Holding a greasy loop between charged strands: a minibinder against a DUF2147 domain

How does a small protein grip a surface that is oily in the middle and positively charged at its edges? That is the problem posed by this site on a DUF2147 domain-containing protein from Bacteroidota. A binder needs nonpolar side chains for the oily part, partners for the positive charges, and polar groups that can satisfy the exposed backbone of a loop. Every structure and every effect described here is computed by a prediction model rather than measured, and may not reflect real binding.

The target sequence is: MILDKIRPVFFAILALAFFHSSSFAAGTDPLIGVWYNQDKDAKIEIYKCGEKFCGKIVWLKNPKDDAGKEKLDTKNPDKDLRSKPIMGINLLKGFTAEGDGEYEGGTIYNPKEGKTYSCELKLKKAGKQLKVRGYIGISLIGKTQYWDRAE
The binder, a 68-residue minibinder, starts as: EEIYEIKVKDFKSDEEFMEYLMEQLQEMRDEPDSPEARALLELYDALRNGDDYDAWLDENGILKFRRV

Predicted complex (target, then binder):
């Protein structure tokens, strides 16, 4: 008698837990994935880092320099990072979703220059393209790249 | 592909930049065909239409602008 009355309540609690478990798909934000940069000479994996989004280099078209050595982050303003490979650096940091496929508040590091820019991202073409706008100071003074989804 | 040049100063916000553009356009109303007036109009038109563009400051503090 008591077990019969407890079973429906226990099953309803499990059903609610399954609804909450199905929300585990929250990590499938359309920004997440692998992207070709504009020049198609790198792939950047965008991933969730805490509650924000980050991005790291996961592939280089030309990973070696003219001497056949792994390309290093030689222009980095931090002297301790200059001997580290460019492969695997986190060049995108700190992006927050703002809705409508827009992500703001983050930065982009350009290892070719050794410089970091404020950055805004916008998903385009049903999530197949990413508009990447880097700027210093105000956002109206900046440059735009388009990255294509790789995977 | 055409790069335009605009003499600028420091700005603290997008709103201040827009106010500067409108002021410069008003000051140039008697010189509508000058290279400077054409540059201001092209940038204003891109901003108003939501067109994509690149803008940057060169080493002399001059704003460079091109449509993308």
């Amino acid at each position: 008698m008591i077990l019969d009355k407890i079973r429906p309540v226990f099953f309803a609690i499990l059903a609610l837990a399954f609804f909450h478990s199905s929300s585990f798909a929250a990590g499938t934000d359309p920004l997440i994935g692998v992207w070709y940069n504009q020049d198609k000479d790198a792939k950047i994996e965008i991933y969730k880092c805490g509650e924000k989004f980050c991005g790291k280099i996961v592939w280089l078209k030309n990973p070696k320099d003219d001497a056949g050595k792994e390309k290093l982050d030689t222009k980095n303003p931090d002297k301790d990072l200059r001997s580290k490979p460019i492969m695997g650096i986190n060049l995108l940091k700190g992006f927050t979703a703002e809705g409508d496929g827009e992500y703001e508040g983050g930065t982009i590091y350009n290892p070719k220059e050794g410089k970091t820019y404020s950055c805004e991202l916008k998903l385009k073409k049903a999530g197949k393209q990413l508009k990447v706008r880097g700027y210093i100071g105000i956002s109206l003074i900046g440059k735009t790249q388009y990255w294509d989804r790789a995977e | 592909e055409e790069i335009y040049e605009i003499k600028v100063k420091d700005f603290k916000s997008d709103e201040e930049f827009m106010e500067y553009l409108m002021e410069q356009l008003q000051e140039m109303r008697d010189e509508p065909d000058s290279p400077e007036a054409r540059a201001l109009l092209e940038l204003y038109d891109a901003l108003r239409n939501g067109d994509d563009y690149d803008a940057w400051l060169d080493e002399n503090g001059i704003l460079k602008f091109r449509r993308v």

On the target, the loop I138, S139, L140, I141 and G142 supplies the oily center, while K131, R133, K143, T144 and Y146 lie on the neighboring strands. In the starting model, the binder's first helix brings D14, F17 and M18 to the loop. Its D52, Y53, D54, A55 and W56 run along the strands and the loop's far end, and L63 rests on I141. Each variant below is compared with the parent, meaning the best design so far.

Would you expect D to E at position 14 to help this binder engage the target? No, it is predicted to hinder engagement. In the parent, D14 on the first helix hydrogen-bonds to S139 and to the backbone of S139 and L140, and also packs against L140. The model cannot place E14 reliably. Charge is unchanged, so the longer side chain is the likelier problem. The parent stays.

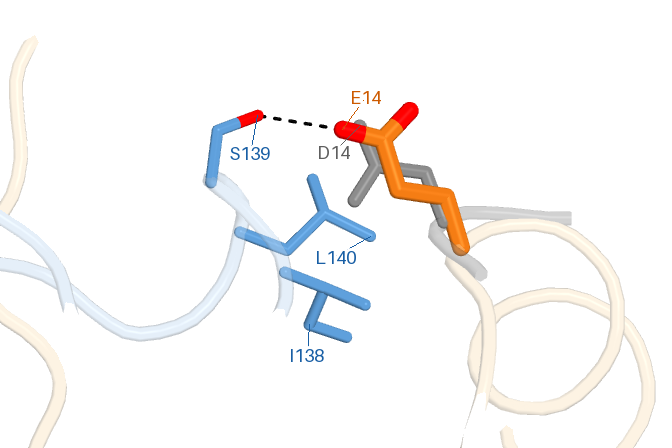
D to E at position 14, with the old side chain in gray, the new one in orange, and target residues I138, S139 and L140 in blue. These views use one predicted model apiece and draw its polar contacts as dashes; the text goes by what most predictions agree on, which may be fewer bonds.

I need a binder at least as good as the parent. Does the variant with F to G at position 11 clear that bar? No, it is predicted to fall short. F11 sits in the loop before the first helix and makes only slight contact with the target's I138. Glycine has no side chain to offer there, which may be why the model loses a reliable placement. The parent is kept.

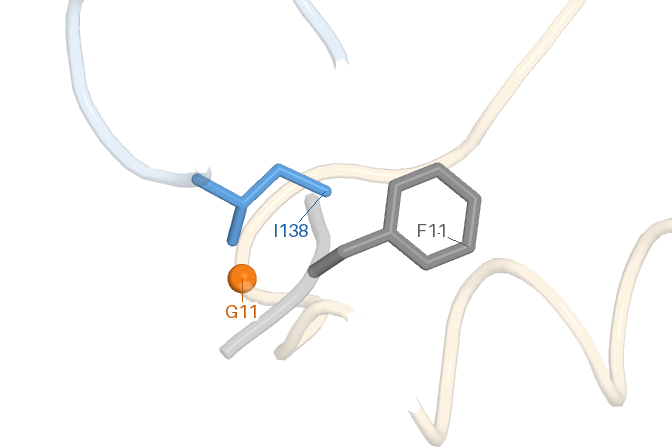
F to G at position 11, laid onto the earlier pose, near target residue I138.

Assess whether D to H at position 54 together with A to F at position 55 damages binding to the target. It does; predicted binding suffers. On the binder's second strand, D54 packs on K143 and its side chain hydrogen-bonds to the backbone of T144, while A55 pairs backbone to backbone with G142. Neither new residue is placed with confidence. Losing a negative charge beside K143 and adding bulk beside G142 could each contribute, but the pair cannot be separated. Both replacements are dropped.

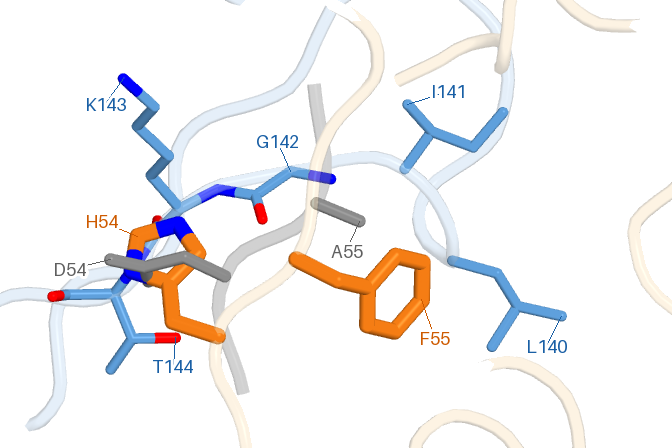
D to H at position 54 and A to F at position 55, laid onto the earlier pose, near target residues L140, I141, G142, K143 and T144.

Tag the variant with D to S at position 54 and L to R at position 63 with one of: better, worse, tie. Worse, by prediction. The parent's D54 serves K143 and T144, and L63 on the third strand packs on I141. Both new side chains lack a dependable position. Arginine would put a charge against an oily residue, and serine gives up the negative charge near K143, so either may be to blame. The parent is unchanged.

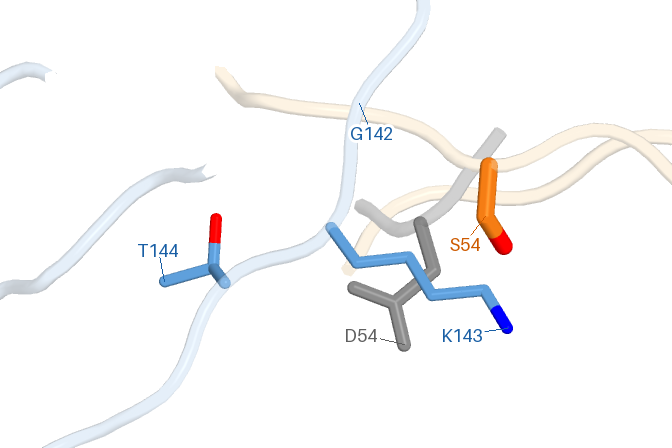
D to S at position 54, laid onto the earlier pose, near target residues G142, K143 and T144.

What is the net effect on binding when the parent is altered by L to I at position 47? A net gain in predicted binding. This residue is on the binder's second helix, where L47 only grazes the target's L140. I47 packs against it properly. The two side chains are equally oily and the same size, so the gain probably comes from shape. This variant becomes the new parent.

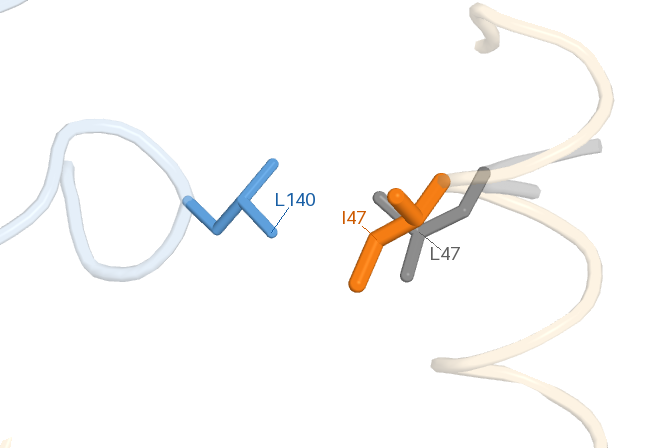
L to I at position 47, near target residue L140.

Would you expect E to D at position 31 to help this binder engage the target? Engagement is predicted to be about the same. Position 31 is in a loop, and neither residue holds a lasting contact with the target. The negative charge is also preserved, so there is little reason for a change. The replacement is not carried forward.

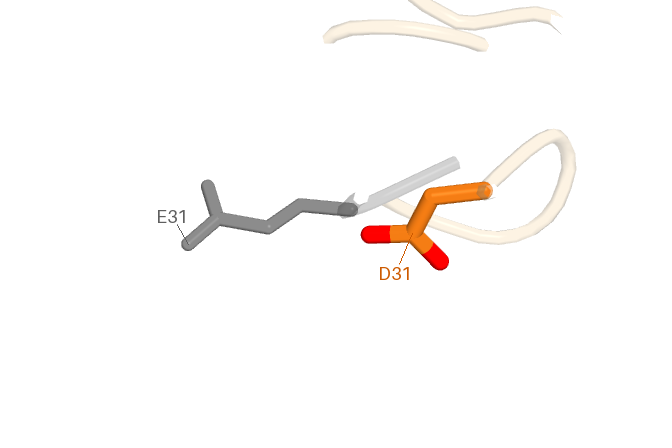
E to D at position 31, with no target residue close enough to be drawn.

I need a binder at least as good as the parent. Does the variant with D to N at position 14 and Y to L at position 20 clear that bar? Yes, and it is predicted to surpass it. N14 keeps the hydrogen bonds to S139 and its backbone, keeps the packing on L140, and adds a hydrogen bond to the backbone of L140. Asparagine is close to aspartate in size but uncharged, which seems to suit this polar stretch of loop. Position 20, on the same helix, has no steady target contact before or after. The pose also shifts, and A55 now packs on I141, so the credit cannot be assigned to either replacement. Both enter the new parent.

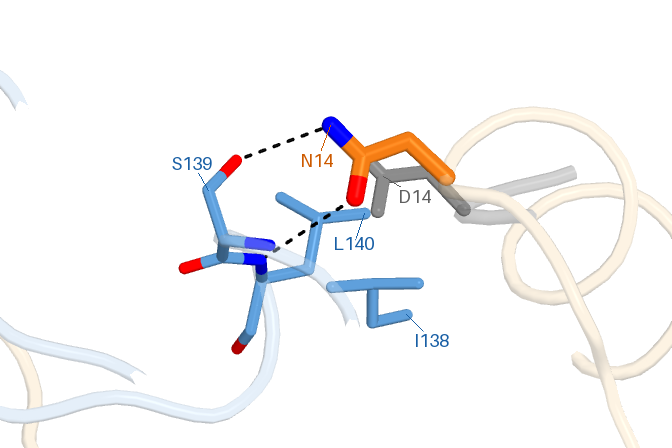
D to N at position 14, near target residues I138, S139 and L140.

Assess whether D to L at position 52 damages binding to the target. It does; predicted binding suffers. In the parent, D52 sits in the loop before the second strand, forms a salt bridge with K131, and both hydrogen-bonds to and packs on Y146. L52 keeps only the packing on Y146. The pose moves, and Y53 loses its hydrogen bond to R133. An oily side chain cannot answer the lysine's charge, a likely reason for the loss. The parent remains.

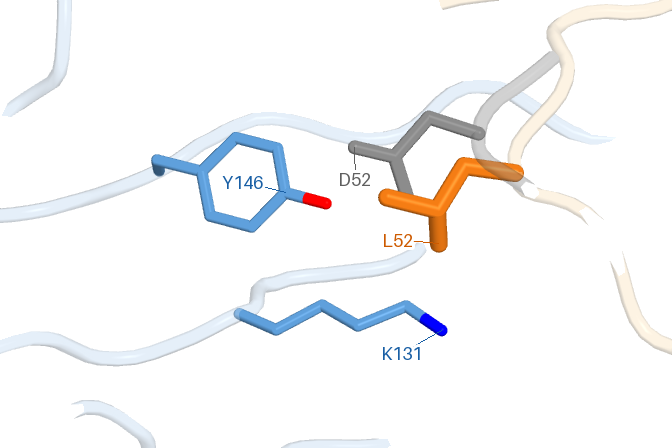
D to L at position 52, near target residues K131 and Y146.

Tag the variant with R to K at position 29 with one of: better, worse, tie. Tie, by prediction. This loop residue has no steady contact with the target in either form, and both side chains are positively charged. The parent is retained.

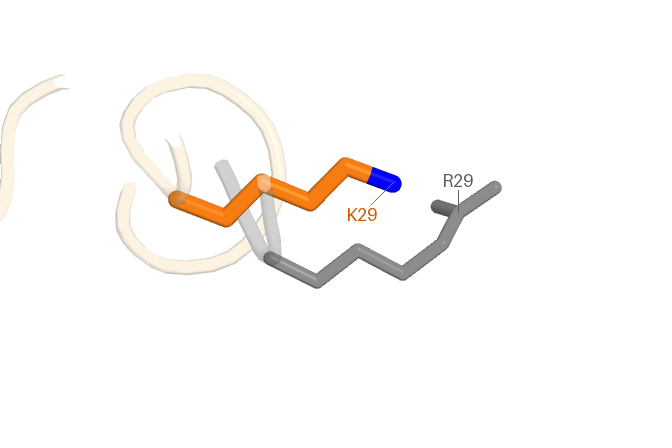
R to K at position 29, with no target residue close enough to be drawn.

What is the net effect on binding when the parent is altered by V to L at position 68? A net gain in predicted binding. V68, the binder's last residue, has no steady target contact. L68 packs on T144, plausibly because its side chain is longer. The pose shifts as well, and D52 now packs on K131 in addition to its salt bridge. This variant becomes the parent.

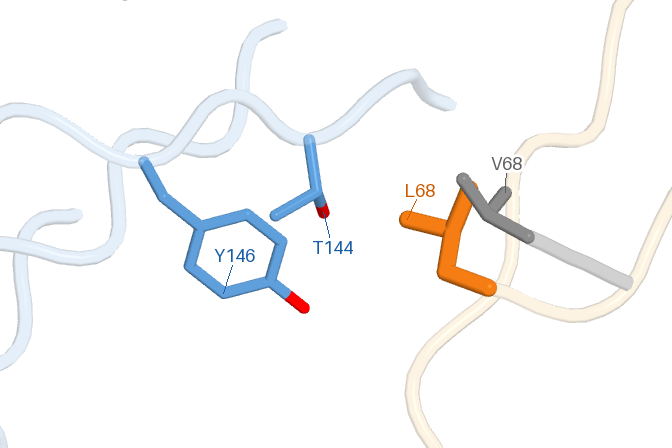
V to L at position 68, near target residues T144 and Y146.

Would you expect I to P at position 47 to help this binder engage the target? No, it is predicted to hinder engagement severely. I47 packs on L140 from the second helix, whereas P47 has no trustworthy placement. Proline fits poorly within helices, so the harm may reach beyond this one contact. The parent stands.

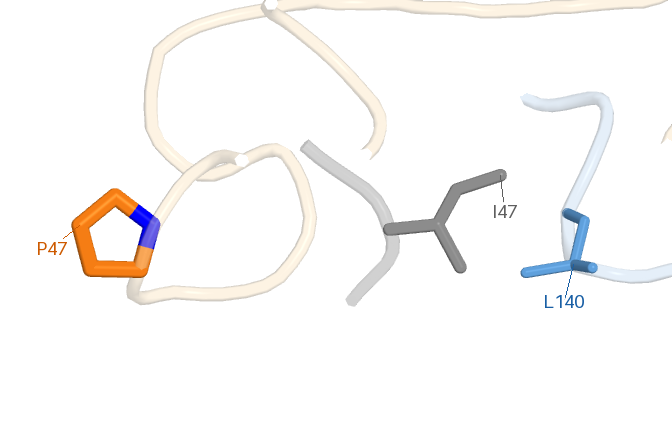
I to P at position 47, laid onto the earlier pose, near target residue L140.

I need a binder at least as good as the parent. Does the variant with F to Y at position 11 and A to G at position 55 clear that bar? Yes, it is predicted to roughly match it. F11 now packs on I138 and I141, and Y11 does the same, as expected of another aromatic ring. G55 gives up the packing on I141 but keeps the backbone pairing with G142. A small gain and a small loss could be canceling here. With no clear advantage, neither replacement is adopted.

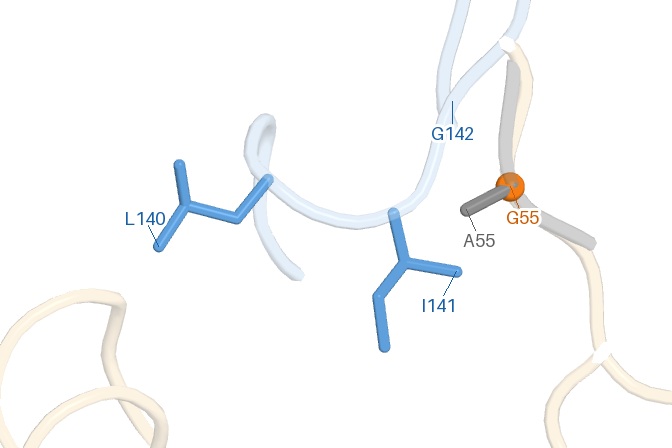
A to G at position 55, near target residues L140, I141 and G142.

Assess whether S to P at position 13 together with F to Y at position 17 damages binding to the target. It does; predicted binding suffers greatly. S13 only brushes I138, but F17 packs on I138, L140 and I141. Neither new residue can be placed confidently. Tyrosine would bring a polar hydroxyl to an oily contact, and proline could disturb the backbone near the start of the helix; the result does not say which matters more. The parent is kept.

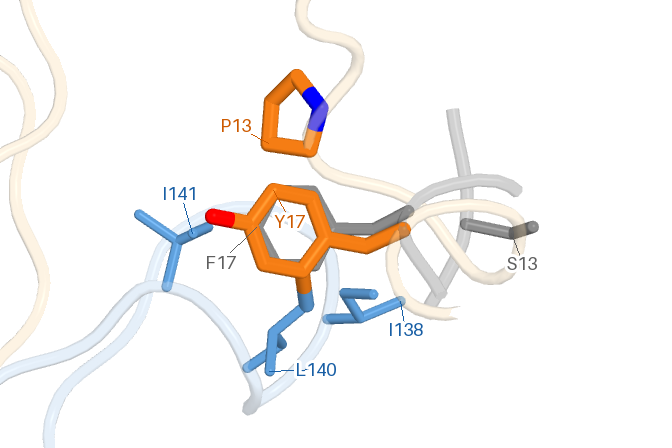
S to P at position 13 and F to Y at position 17, near target residues I138, L140 and I141.

Tag the variant with K to M at position 12 and D to E at position 52 with one of: better, worse, tie. Worse, and by a wide margin in the prediction. K12 has only a glancing contact with I138, while D52 holds K131 and Y146. The model is unsure of both new side chains. Glutamate keeps the charge but is longer, so length may matter at position 52, though the change at position 12 clouds that reading. The parent is unchanged.

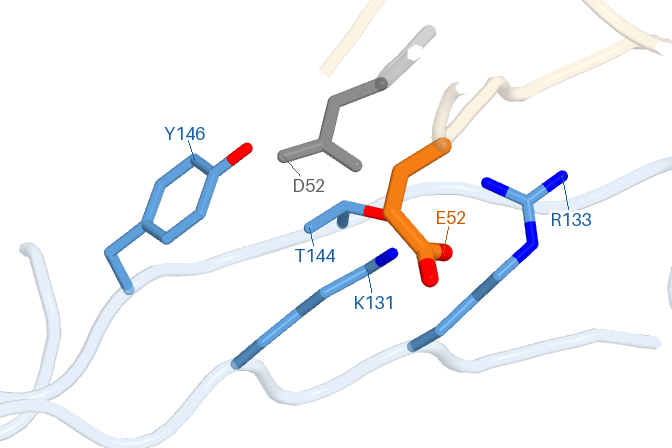
D to E at position 52, laid onto the earlier pose, near target residues K131, R133, T144 and Y146.

What is the net effect on binding when the parent is altered by F to M at position 11? A net loss in predicted binding. F11 packs on I138 and I141; M11 just touches I138 and misses I141. Methionine is oily but has no aromatic ring, and that may be what the contact lacks. The replacement is set aside.

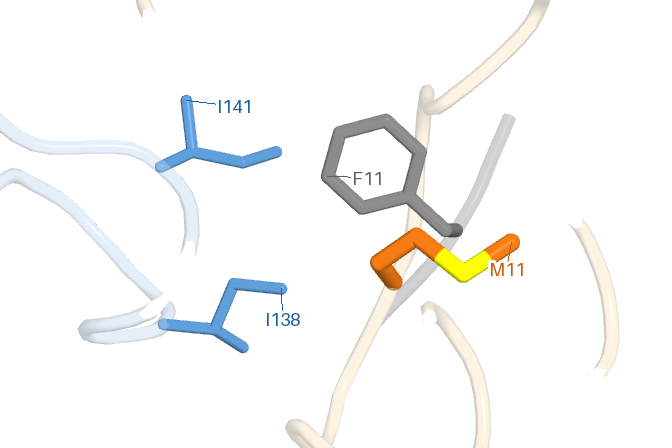
F to M at position 11, near target residues I138 and I141.

Would you expect F to L at position 11 with L to F at position 68 to help this binder engage the target? No, it is predicted to hinder engagement badly. L11 retains only a faint contact with I138. F68 still packs on T144, and V8 gains packing on I141, but D52 loses its packing on K131 and A55 loses its packing on I141. The smaller, non-aromatic side chain at position 11 may contribute, but the two changes are not separated. The parent remains.

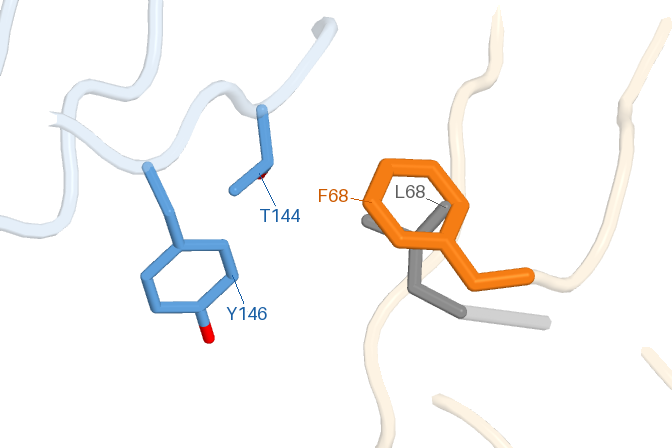
L to F at position 68, near target residues T144 and Y146.

I need a binder at least as good as the parent. Does the variant with S to Y at position 13 and D to V at position 52 clear that bar? No, it is predicted to fall far short. S13 merely skims I138, and D52 carries the salt bridge to K131 and the hydrogen bond to Y146. Both new residues are left without a reliable position. Valine cannot replace the lost charge, a probable part of the damage, though bulky Y13 may add to it. The parent holds.

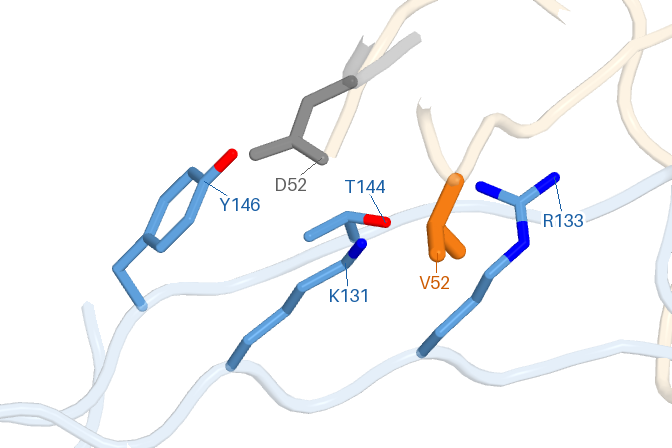
D to V at position 52, laid onto the earlier pose, near target residues K131, R133, T144 and Y146.

Assess whether F to W at position 17 damages binding to the target. It does; predicted binding suffers greatly. F17 packs on I138, L140 and I141 from the first helix. W17 still packs on I138 and I141 but loses L140. Tryptophan is aromatic too, so its larger size is the likelier difficulty. The replacement is rejected.

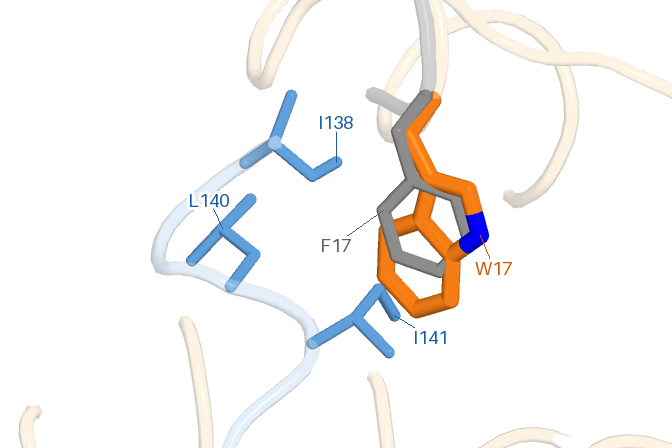
F to W at position 17, near target residues I138, L140 and I141.

Tag the variant with Y to L at position 53 with one of: better, worse, tie. Worse, again by a wide predicted margin. On the second strand, Y53 packs on R133 and L140, and its side chain hydrogen-bonds to the backbone of L140. L53 keeps only the hydrogen bond that its own backbone makes to R133. F17 also loses its packing on L140. Leucine has neither a ring nor a hydroxyl, which fits the loss of side-chain contacts. The parent is retained.

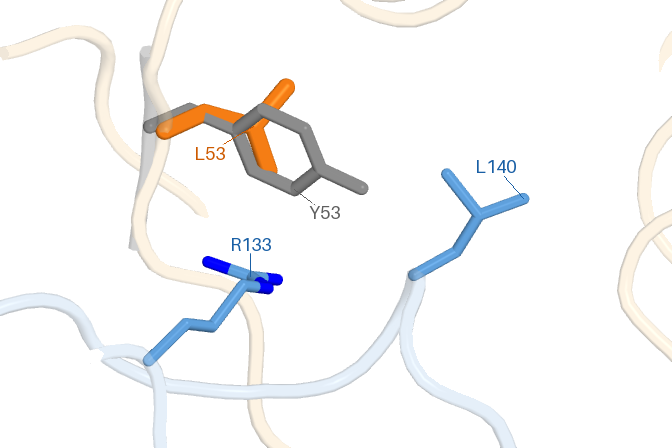
Y to L at position 53, near target residues R133 and L140.

The best design overall is therefore the parent that carries I47, N14, L20 and L68, and it is predicted to bind far better than the start. Its sequence is: EEIYEIKVKDFKSNEEFMELLMEQLQEMRDEPDSPEARALLELYDAIRNGDDYDAWLDENGILKFRRL

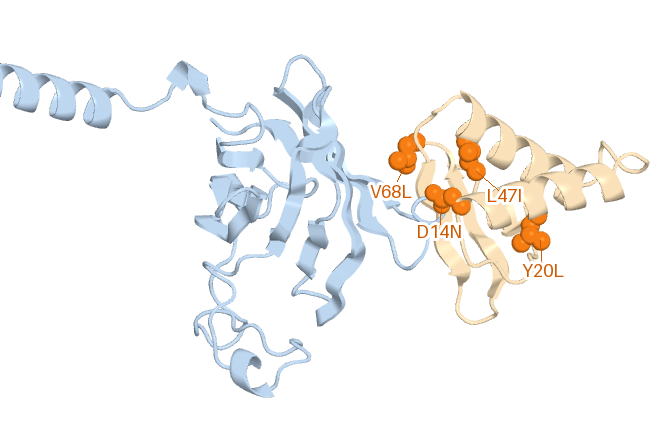
The whole final complex, with the target in pale blue, the binder in pale orange, and the side chains that differ from the start as orange spheres.

So what does this target want from a binder? For the oily loop, the predictions favor phenylalanine at position 17: tryptophan is much worse alone, and tyrosine fails alongside a second change. Position 11 favors an aromatic ring, since glycine and methionine each lose ground, while tyrosine holds level in a paired variant. Position 47 favors isoleucine over leucine, and proline should be avoided. Leucine at position 63 suits I141; arginine there appears only in a losing pair.

For the polar and charged parts, the predictions favor aspartate at position 52, facing K131 and Y146. Leucine alone is worse, and glutamate and valine both fail in pairs. Tyrosine at position 53 serves R133 and L140 together, and leucine is a poor substitute. Position 14 wants a short side chain that can hydrogen-bond to the loop: asparagine is in the best design, though it arrived with L20, and glutamate is worse. Aspartate at position 54 looks worth keeping beside K143 and T144, although its replacements were only tried in pairs.

Position 55 seems to want a small residue next to G142, and leucine at position 68 adds a useful contact with T144. Conservative swaps at positions 29 and 31, away from the target, change little. The general lesson is to match the loop with well-fitted oily side chains, answer K131 with a short acid, and be wary of extra length or bulk where a contact is already close.